Side-chain swaps in a nanobody designed against a response regulator domain

The starting design was a nanobody (VHH) with no settled position on its target, a response regulatory domain-containing protein from Prevotellaceae. All structures were predicted, and the effect of each swap was inferred from the modelled interface rather than measured.

Target sequence: MEKYKVLIVDDIPDNINMITEMIKDFDLDVKTTNGGKEAIELVESFKPNIILLDLMMPGVNGWDVIDYVRSKYSKTDIAIIVVSLLSNKDNIDECYELGVNDYIIKPVLKARLTSSLDAHLKNIARNAKTADVSSQN

Starting nanobody: EVQLVESGGGLVQPGGSLTLSCAASGSISSINRLAWYRQAPGKKRELVAGIMRYGIKNYMDSVKGRFTISRDNAKNSVYLQMNSLRAEDTAVYYCAADNYASSPTFAYWGQGTLVTVSS

The predicted pose of the binder on its target:
Amino acid sequence: MEKYKVLIVDDIPDNINMITEMIKDFDLDVKTTNGGKEAIELVESFKPNIILLDLMMPGVNGWDVIDYVRSKYSKTDIAIIVVSLLSNKDNIDECYELGVNDYIIKPVLKARLTSSLDAHLKNIARNAKTADVSSQN
Amino acid sequence: EVQLVESGGGLVQPGGSLTLSCAASGSISSINRLAWYRQAPGKKRELVAGIMRYGIKNYMDSVKGRFTISRDNAKNSVYLQMNSLRAEDTAVYYCAADNYASSPTFAYWGQGTLVTVSS
């Protein structure tokens, strides 16, 4: 059975390492990148089910990644979980309007991250069952 | 650092069309969000339409189906095609740009161009 795919995007290697360690007990195919430009390329080549996404990156930033993904893929095609230092209501609301699935404020708590990841993996599994029934009819 | 200059405003009859243009003094290819706002006399400034760097567009409800926003990064320009114009579309229209580096307000604004819809 093919593993679900997760892409971790953060420009700080220590954050990538921390997030990777927190989710290690999930049976996932994980790729990481430290830049938004490569993240956009990996959306097409790796085809992640879930993106764990930092907003504040130089050059192509996290808002650019959300914009790219949502110009082509729905919230059920690819889940976007933002992981960011930005905590004000306006930034959070705007990300949801752009089509993110969840928003986690740094510092990252393992329980919060793993709960969000588990919920979205369950949503992906439920949607696959619904699509299979539809295609049989 | 980026200067925005609107043009294309004027007097038009109801049901008519106008194209607004916004020329930037520099590259817009890296700008996350470009938008048109408008302000009618006695009213608060309101978002009319926005366009993101990779193509997401949004419109206020009253202009959906009538207005189209576009951006041409090669020409450093943003456009607003306005069709089926109504009296309530009368306003000063402003071009704005934002990279999400600051709070929810746009970082760069044009001087505005007046659109008057009147018989």
């Amino acid at each position: 059975m093919e593993k679900y795919k997760v892409l971790i995007v953060d420009d700080i290697p220590d954050n990538i390492n921390m997030i990777t360690e927190m989710i290690k007990d999930f049976d996932l195919d994980v790729k990481t990148t430290n830049g938004g430009k490569e993240a956009i390329e990996l959306v097409e080549s790796f085809k992640p089910n879930i993106i764990l996404l930092d907003l504040m990156m130089p050059g192509v930033n996290g808002w650019d990644v959300i914009d790219y993904v949502r110009s082509k893929y729905s919230k059920t095609d690819i889940a976007i979980i933002v992981v960011s230092l930005l905590s004000n209501k306006d930034n959070i609301d705007e990300c949801y309007e752009l089509g993110v699935n969840d928003y986690i404020i740094k510092p990252v708590l393992k329980a919060r991250l793993t709960s969000s990841l588990d919920a979205h993996l369950k949503n992906i599994a439920r949607n696959a069952k619904t699509a299979d029934v539809s295609s049989q009819n | 650092e980026v200067q925005l200059v609107e043009s294309g405003g004027g007097l038009v009859q109801p049901g008519g069309s106008l194209t607004l243009s916004c020329a930037a003094s520099g590259s817009i290819s890296s700008i996350n969000r470009l938008a048109w706002y408008r302000q009618a006399p006695g009213k608060k400034r309101e978002l009319v339409a926005g366009i993101m760097r990779y193509g997401i567009k949004n419109y206020m409800d009253s202009v959906k189906g009538r207005f189209t926003i576009s951006r041409d990064n090669a020409k450093n320009s943003v456009y607003l095609q306005m069709n089926s114009l109504r009296a309530e579309d009368t306003a000063v229209y402003y071009c704005a740009a934002d990279n999400y580096a600051s709070s929810p307000t746009f970082a760069y604004w044009g001087q505005g161009t007046l659109v008057t819809v009147s018989s």

Residues are numbered sequentially along each chain, not by an antibody scheme. Each round was compared with the parent sequence, meaning the best design up to that point.

1. The pair p.Arg53Lys + p.Tyr100Arg, in the binder loops CDR2 and CDR3, ranked worse and was dropped. The first swap kept a positive charge but offered fewer hydrogen-bonding options, while the second traded an aromatic ring for a flexible, charged chain. Neither design had a dependable placement, so contacts could not explain the result.

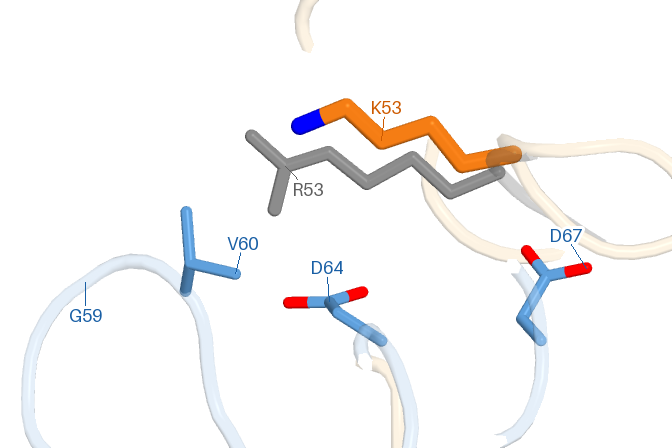
Close-up of p.Arg53Lys, with the old side chain in gray, the new one in orange and target Gly59, Val60, Asp64 and Asp67 in blue. In every panel, a dashed line is a polar contact in that particular model; the text follows the consensus of the predictions, so the two can differ.

2. With p.Ile56Gly + p.Thr105Ile, the design ranked worse than the parent sequence. CDR2 lost a branched hydrophobic side chain, and CDR3 gained one in place of a small polar residue. The binder's position remained uncertain, and the effects of the two swaps could not be separated.

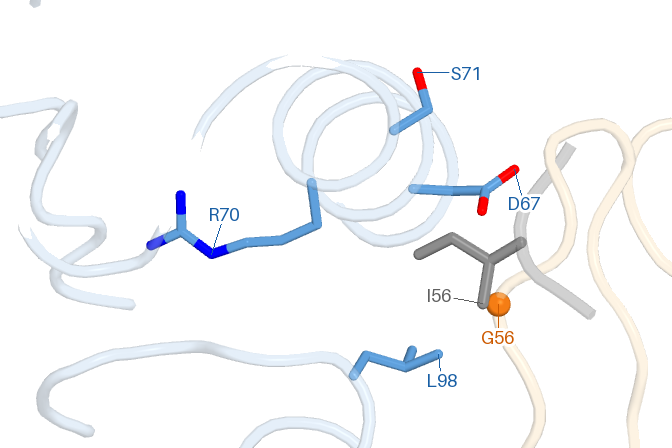
The p.Ile56Gly swap with target Asp67, Arg70, Ser71 and Leu98.

3. The single CDR2 swap p.Gly55Ile ranked worse, leaving the starting design in place. There were no reliable contacts to compare. Glycine can adopt backbone angles that are unfavorable for isoleucine, so the swap may have strained the loop.

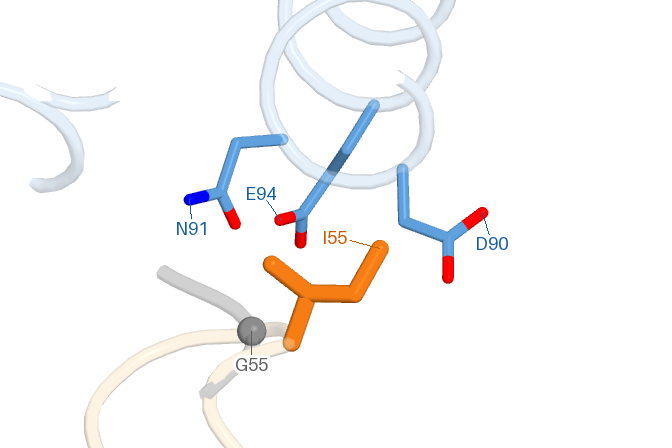
The p.Gly55Ile swap with target Asp90, Asn91 and Glu94, the old binder overlaid on the new pose.

4. In CDR1, p.Asn32Gln ranked better and became part of the parent sequence. The previously unsettled binder now took a defined position, in which its Gln32 hydrogen-bonded to target Asn61 and Asp64 and rested against the latter. Glutamine carries the same amide as asparagine on a chain one carbon longer, and that extra reach probably let it meet these polar partners.

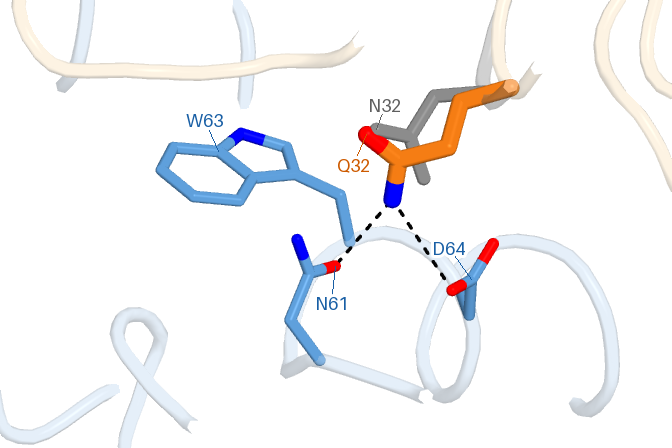
The p.Asn32Gln swap with target Asn61, Trp63 and Asp64.

5. Combining p.Leu34Met + p.Met52Gly gave a design that ranked far worse and was discarded. In the parent sequence, CDR1 Leu34 made no consistent target contact, whereas CDR2 Met52 lay against target Asp67 and Leu98. The variant could no longer be placed reliably. Losing the methionine's nonpolar surface at 52 may have mattered, but so may a disturbance of the nanobody's own packing at 34.

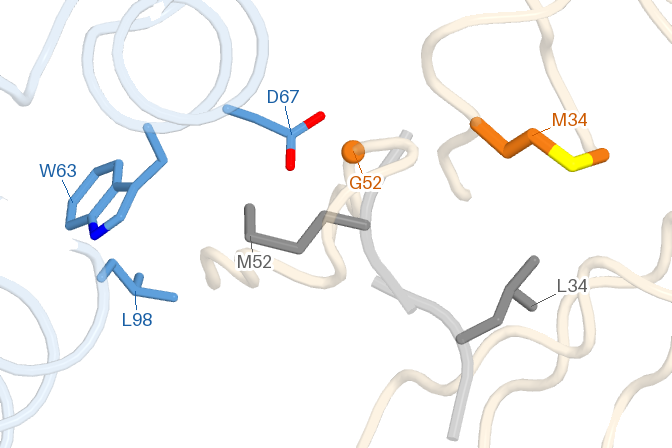
The p.Leu34Met + p.Met52Gly swaps with target Trp63, Asp67 and Leu98.

6. Tried alone, p.Ile56Gly ranked far worse. Binder Ile56 had nestled against target Asp67, Arg70 and Ser71, with its backbone hydrogen-bonded to Asp67. With glycine there, the docking became uncertain. In this version of CDR2, the isoleucine seemed to steady the loop against the target helix, and the parent sequence kept it.

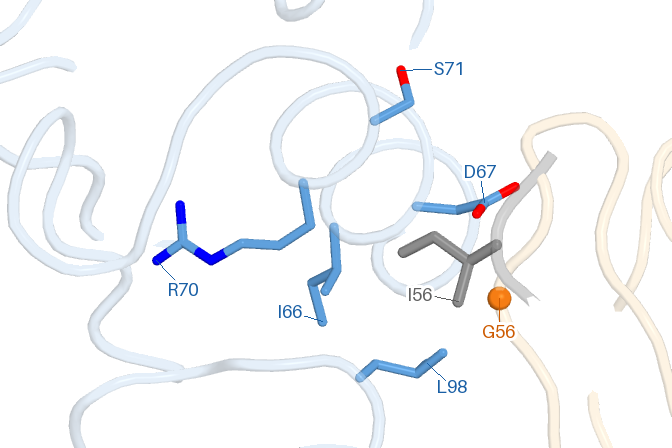
The p.Ile56Gly swap with target Ile66, Asp67, Arg70, Ser71 and Leu98.

7. The CDR3 swap p.Asp98Ile ranked about level with the parent sequence and was not adopted. Neither side chain at binder position 98 made lasting contact with the target, which may be why exchanging an acid for a hydrophobic group mattered so little.

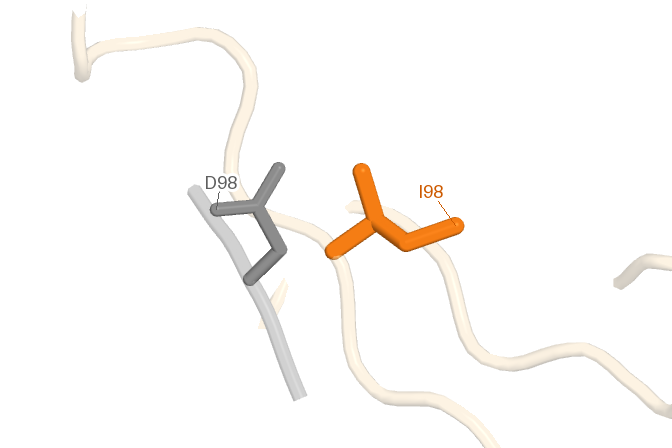
The p.Asp98Ile swap, with no target residue near enough to draw.

8. The design carrying p.Arg53Ala + p.Ile56Val ranked far worse and was set aside. Binder Arg53 had formed a salt bridge with target Asp64 and a backbone hydrogen bond to Asp67. Alanine could not supply that charge, and valine offered less surface than isoleucine to target Asp67, Arg70 and Ser71. The variant had no clear placement. The missing salt bridge was a plausible cause, although neither swap was tested alone.

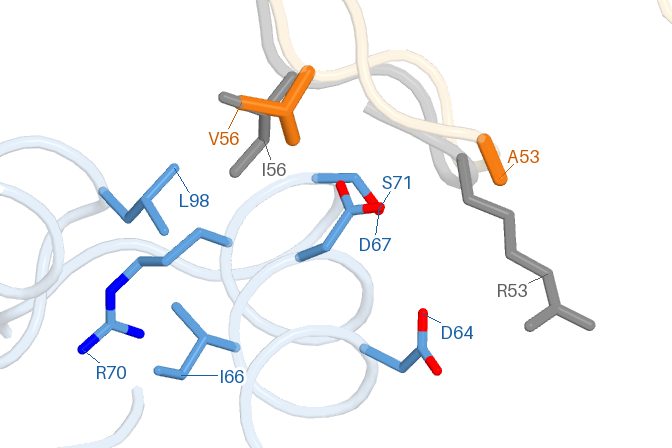
The p.Arg53Ala + p.Ile56Val variant overlaid on the earlier pose, with target Asp64, Asp67, Arg70 and Ser71.

9. Together, p.Met52Gly + p.Ile56Gly ranked better, and both were carried forward. Binder position 52 lost its contact with target Leu98 and now only grazed Asp67. Position 56 gave up its side-chain packing but retained the backbone hydrogen bond to Asp67. Round 6 had started from the same parent sequence, so removing Met52 turned an unfavorable swap into a favorable pair. Lost contacts alone could not explain a gain, but clearing both side chains may have let the CDR2 backbone settle more comfortably along the helix.

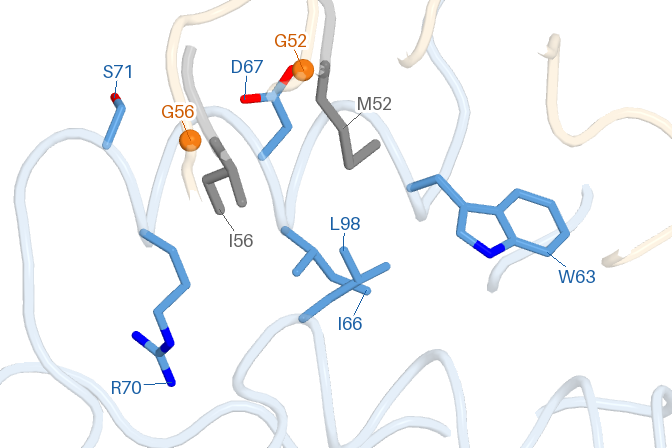
The p.Met52Gly + p.Ile56Gly swaps with target Trp63, Asp67, Arg70, Ser71 and Leu98.

10. The pair p.Leu34Met + p.Lys57Leu, in CDR1 and CDR2, ranked far worse and was not kept. Neither position engaged the target consistently before or after, so any effect was presumably indirect. The methionine at 34 had also appeared in round 5, which made it a suspect, but replacing a charged lysine with leucine could also have been responsible.

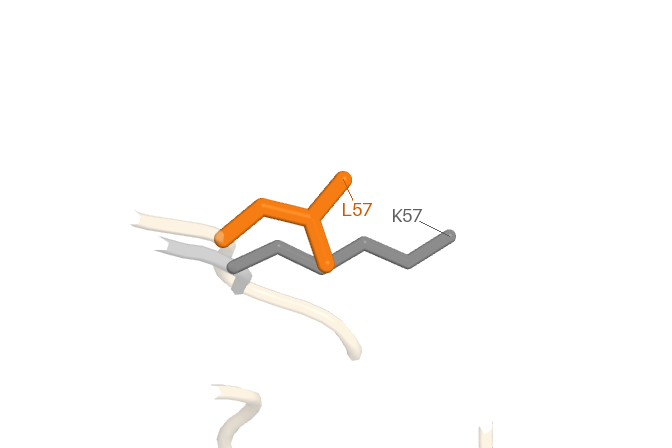
The p.Lys57Leu swap, with no target residue close enough to show.

11. After p.Arg53Lys + p.Gly56Asn, the design ranked far worse, and the parent sequence stood. Binder Arg53 had paired with target Asp64, and the backbone at both positions had hydrogen-bonded to Asp67. The variant lacked a trustworthy docking. Lysine may have been a poor geometric substitute for arginine's broad guanidinium group, or asparagine may have crowded the loop.

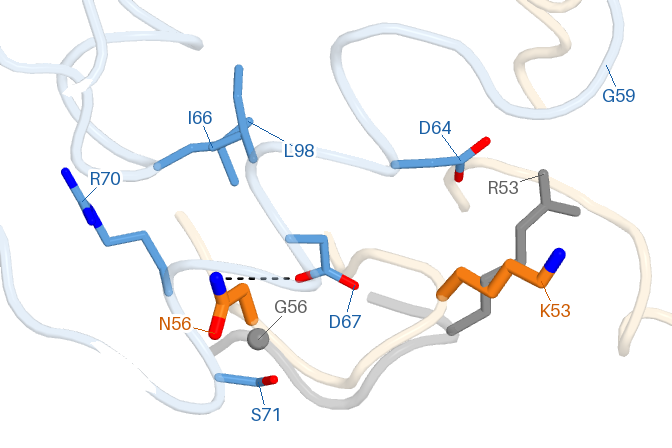
The p.Arg53Lys + p.Gly56Asn swaps with target Asp64, Asp67, Arg70 and Ser71.

12. In CDR3, p.Ala101Ser + p.Ser102Gly ranked better and gave the new parent sequence. Binder Ala101 had just brushed target Met56, while Ser101 made no persistent contact. Ser102 had held no regular partner, but Gly102 formed a backbone hydrogen bond to target Asn91. Nearby, binder Tyr100 lost its hydrogen bond to target Glu94. Glycine's flexibility may have allowed a worthwhile exchange of bonds, though a contribution from Ser101 could not be excluded.

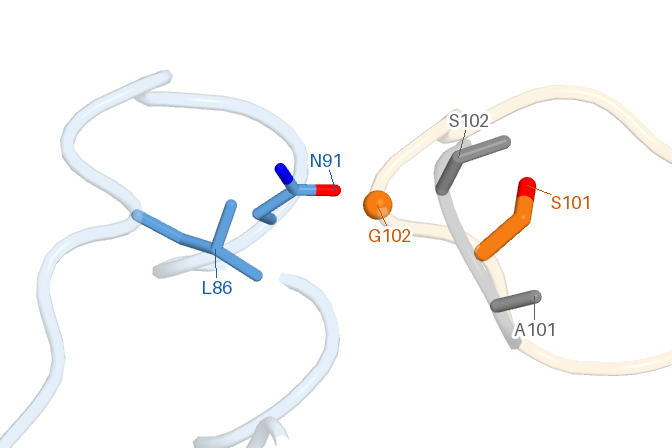
The p.Ala101Ser + p.Ser102Gly swaps with target Leu86 and Asn91.

13. On its own, p.Gly52Ala ranked far worse and was dropped. Binder Gly52 had made only glancing contact with target Asp67, yet adding a methyl group left the complex without a reliable arrangement. The larger methionine had fitted here alongside Ile56, so size alone was an unlikely explanation. With glycine at 56, the loop may have adopted a shape that depended on glycine at 52 as well.

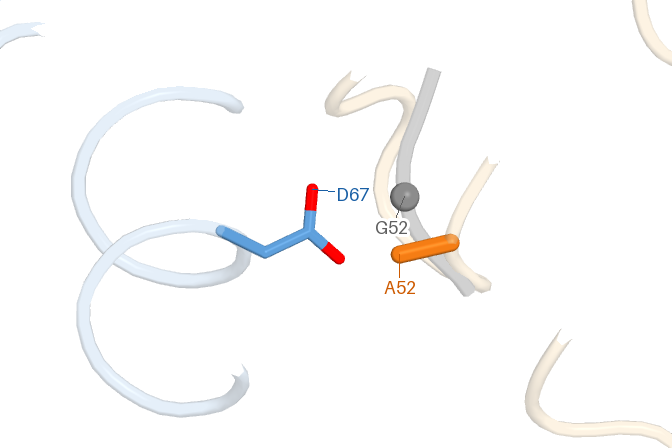
The p.Gly52Ala swap with target Asp67.

14. The CDR3 combination p.Tyr100Ile + p.Pro104Gly ranked far worse than the parent sequence, which was retained. Binder Tyr100 had lain against target Trp63, Glu94 and Leu98, and Pro104 against Asp90. Afterward, the binder's position was unresolved. Isoleucine lacks tyrosine's flat aromatic face, and glycine lacks proline's ring and stiffness, so either swap could have undermined this patch.

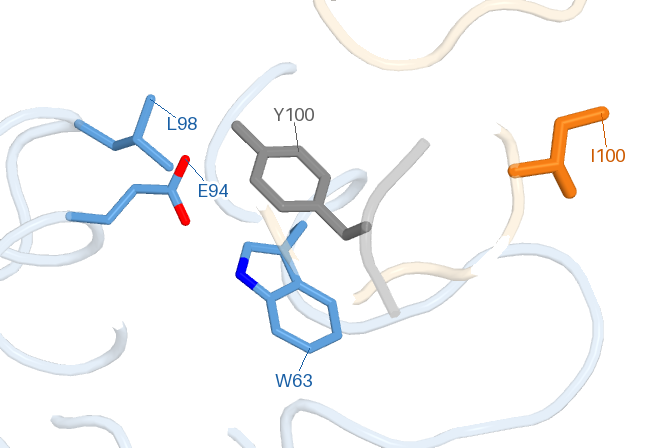
The p.Tyr100Ile swap with target Trp63, Glu94 and Leu98, the variant overlaid on the earlier pose.

15. With p.Arg33Ile + p.Gly102Ala, the nanobody ranked far worse, and neither swap was kept. In the parent sequence, CDR1 Arg33 formed a salt bridge with target Glu94, and the Gly102 backbone bonded to target Asn91. The variant found no convincing placement. Isoleucine removed the charge facing Glu94, while alanine may have restricted the CDR3 backbone, but their shares in the result were unknown.

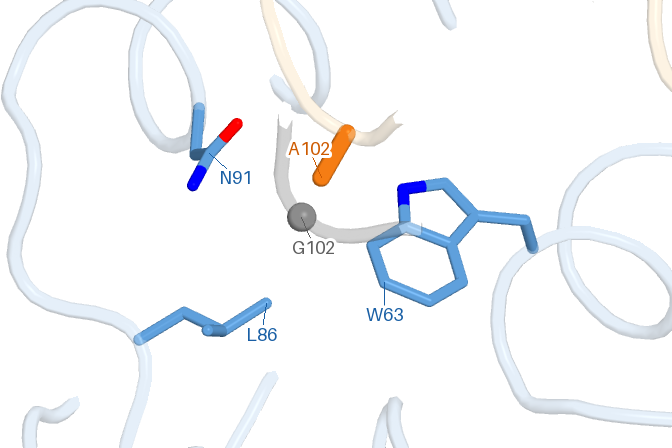
The p.Gly102Ala swap with target Trp63, Leu86 and Asn91, the variant overlaid on the earlier pose.

The best design came from round 12 and carried p.Asn32Gln + p.Met52Gly + p.Ile56Gly + p.Ala101Ser + p.Ser102Gly. It ranked far better than the start, and its interface was predicted with confidence.

Final nanobody: EVQLVESGGGLVQPGGSLTLSCAASGSISSIQRLAWYRQAPGKKRELVAGIGRYGGKNYMDSVKGRFTISRDNAKNSVYLQMNSLRAEDTAVYYCAADNYSGSPTFAYWGQGTLVTVSS

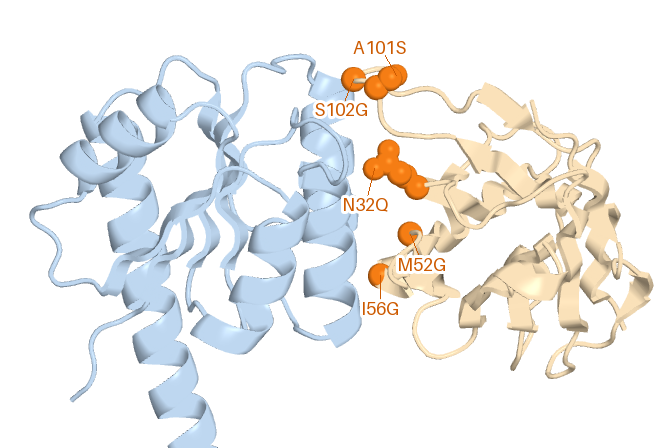
The whole final complex, with the target in pale blue, the binder in pale orange and side chains that differ from the start as orange spheres.

Against this acidic, largely helical surface, the predictions favored well-placed positive and polar side chains. Binder arginines at 33 and 53 faced target Glu94 and Asp64, respectively, and glutamine at 32 reached target Asn61 and Asp64. Of these, only the glutamine's benefit was isolated. Rings supplied much of the packing: binder Tyr100 met target Trp63, Glu94 and Leu98, and binder Pro104 met target Asp90. Binder Tyr54, which was never varied, lay against target Ile40, Asp64, Asp67 and Tyr68.

The predictions also favored loops that could present their backbone. Binder residues 53 to 56 hydrogen-bonded to target Asp67 in this way, with glycine preferred at 55 and, as a pair, at 52 and 56. Binder Gly102, introduced with Ser101, did the same for target Asn91. The modelled results argued against splitting that glycine pair and, less directly because the swaps came in combinations, against replacing binder Arg33, Leu34, Arg53, Lys57, Tyr100, Gly102 or Pro104.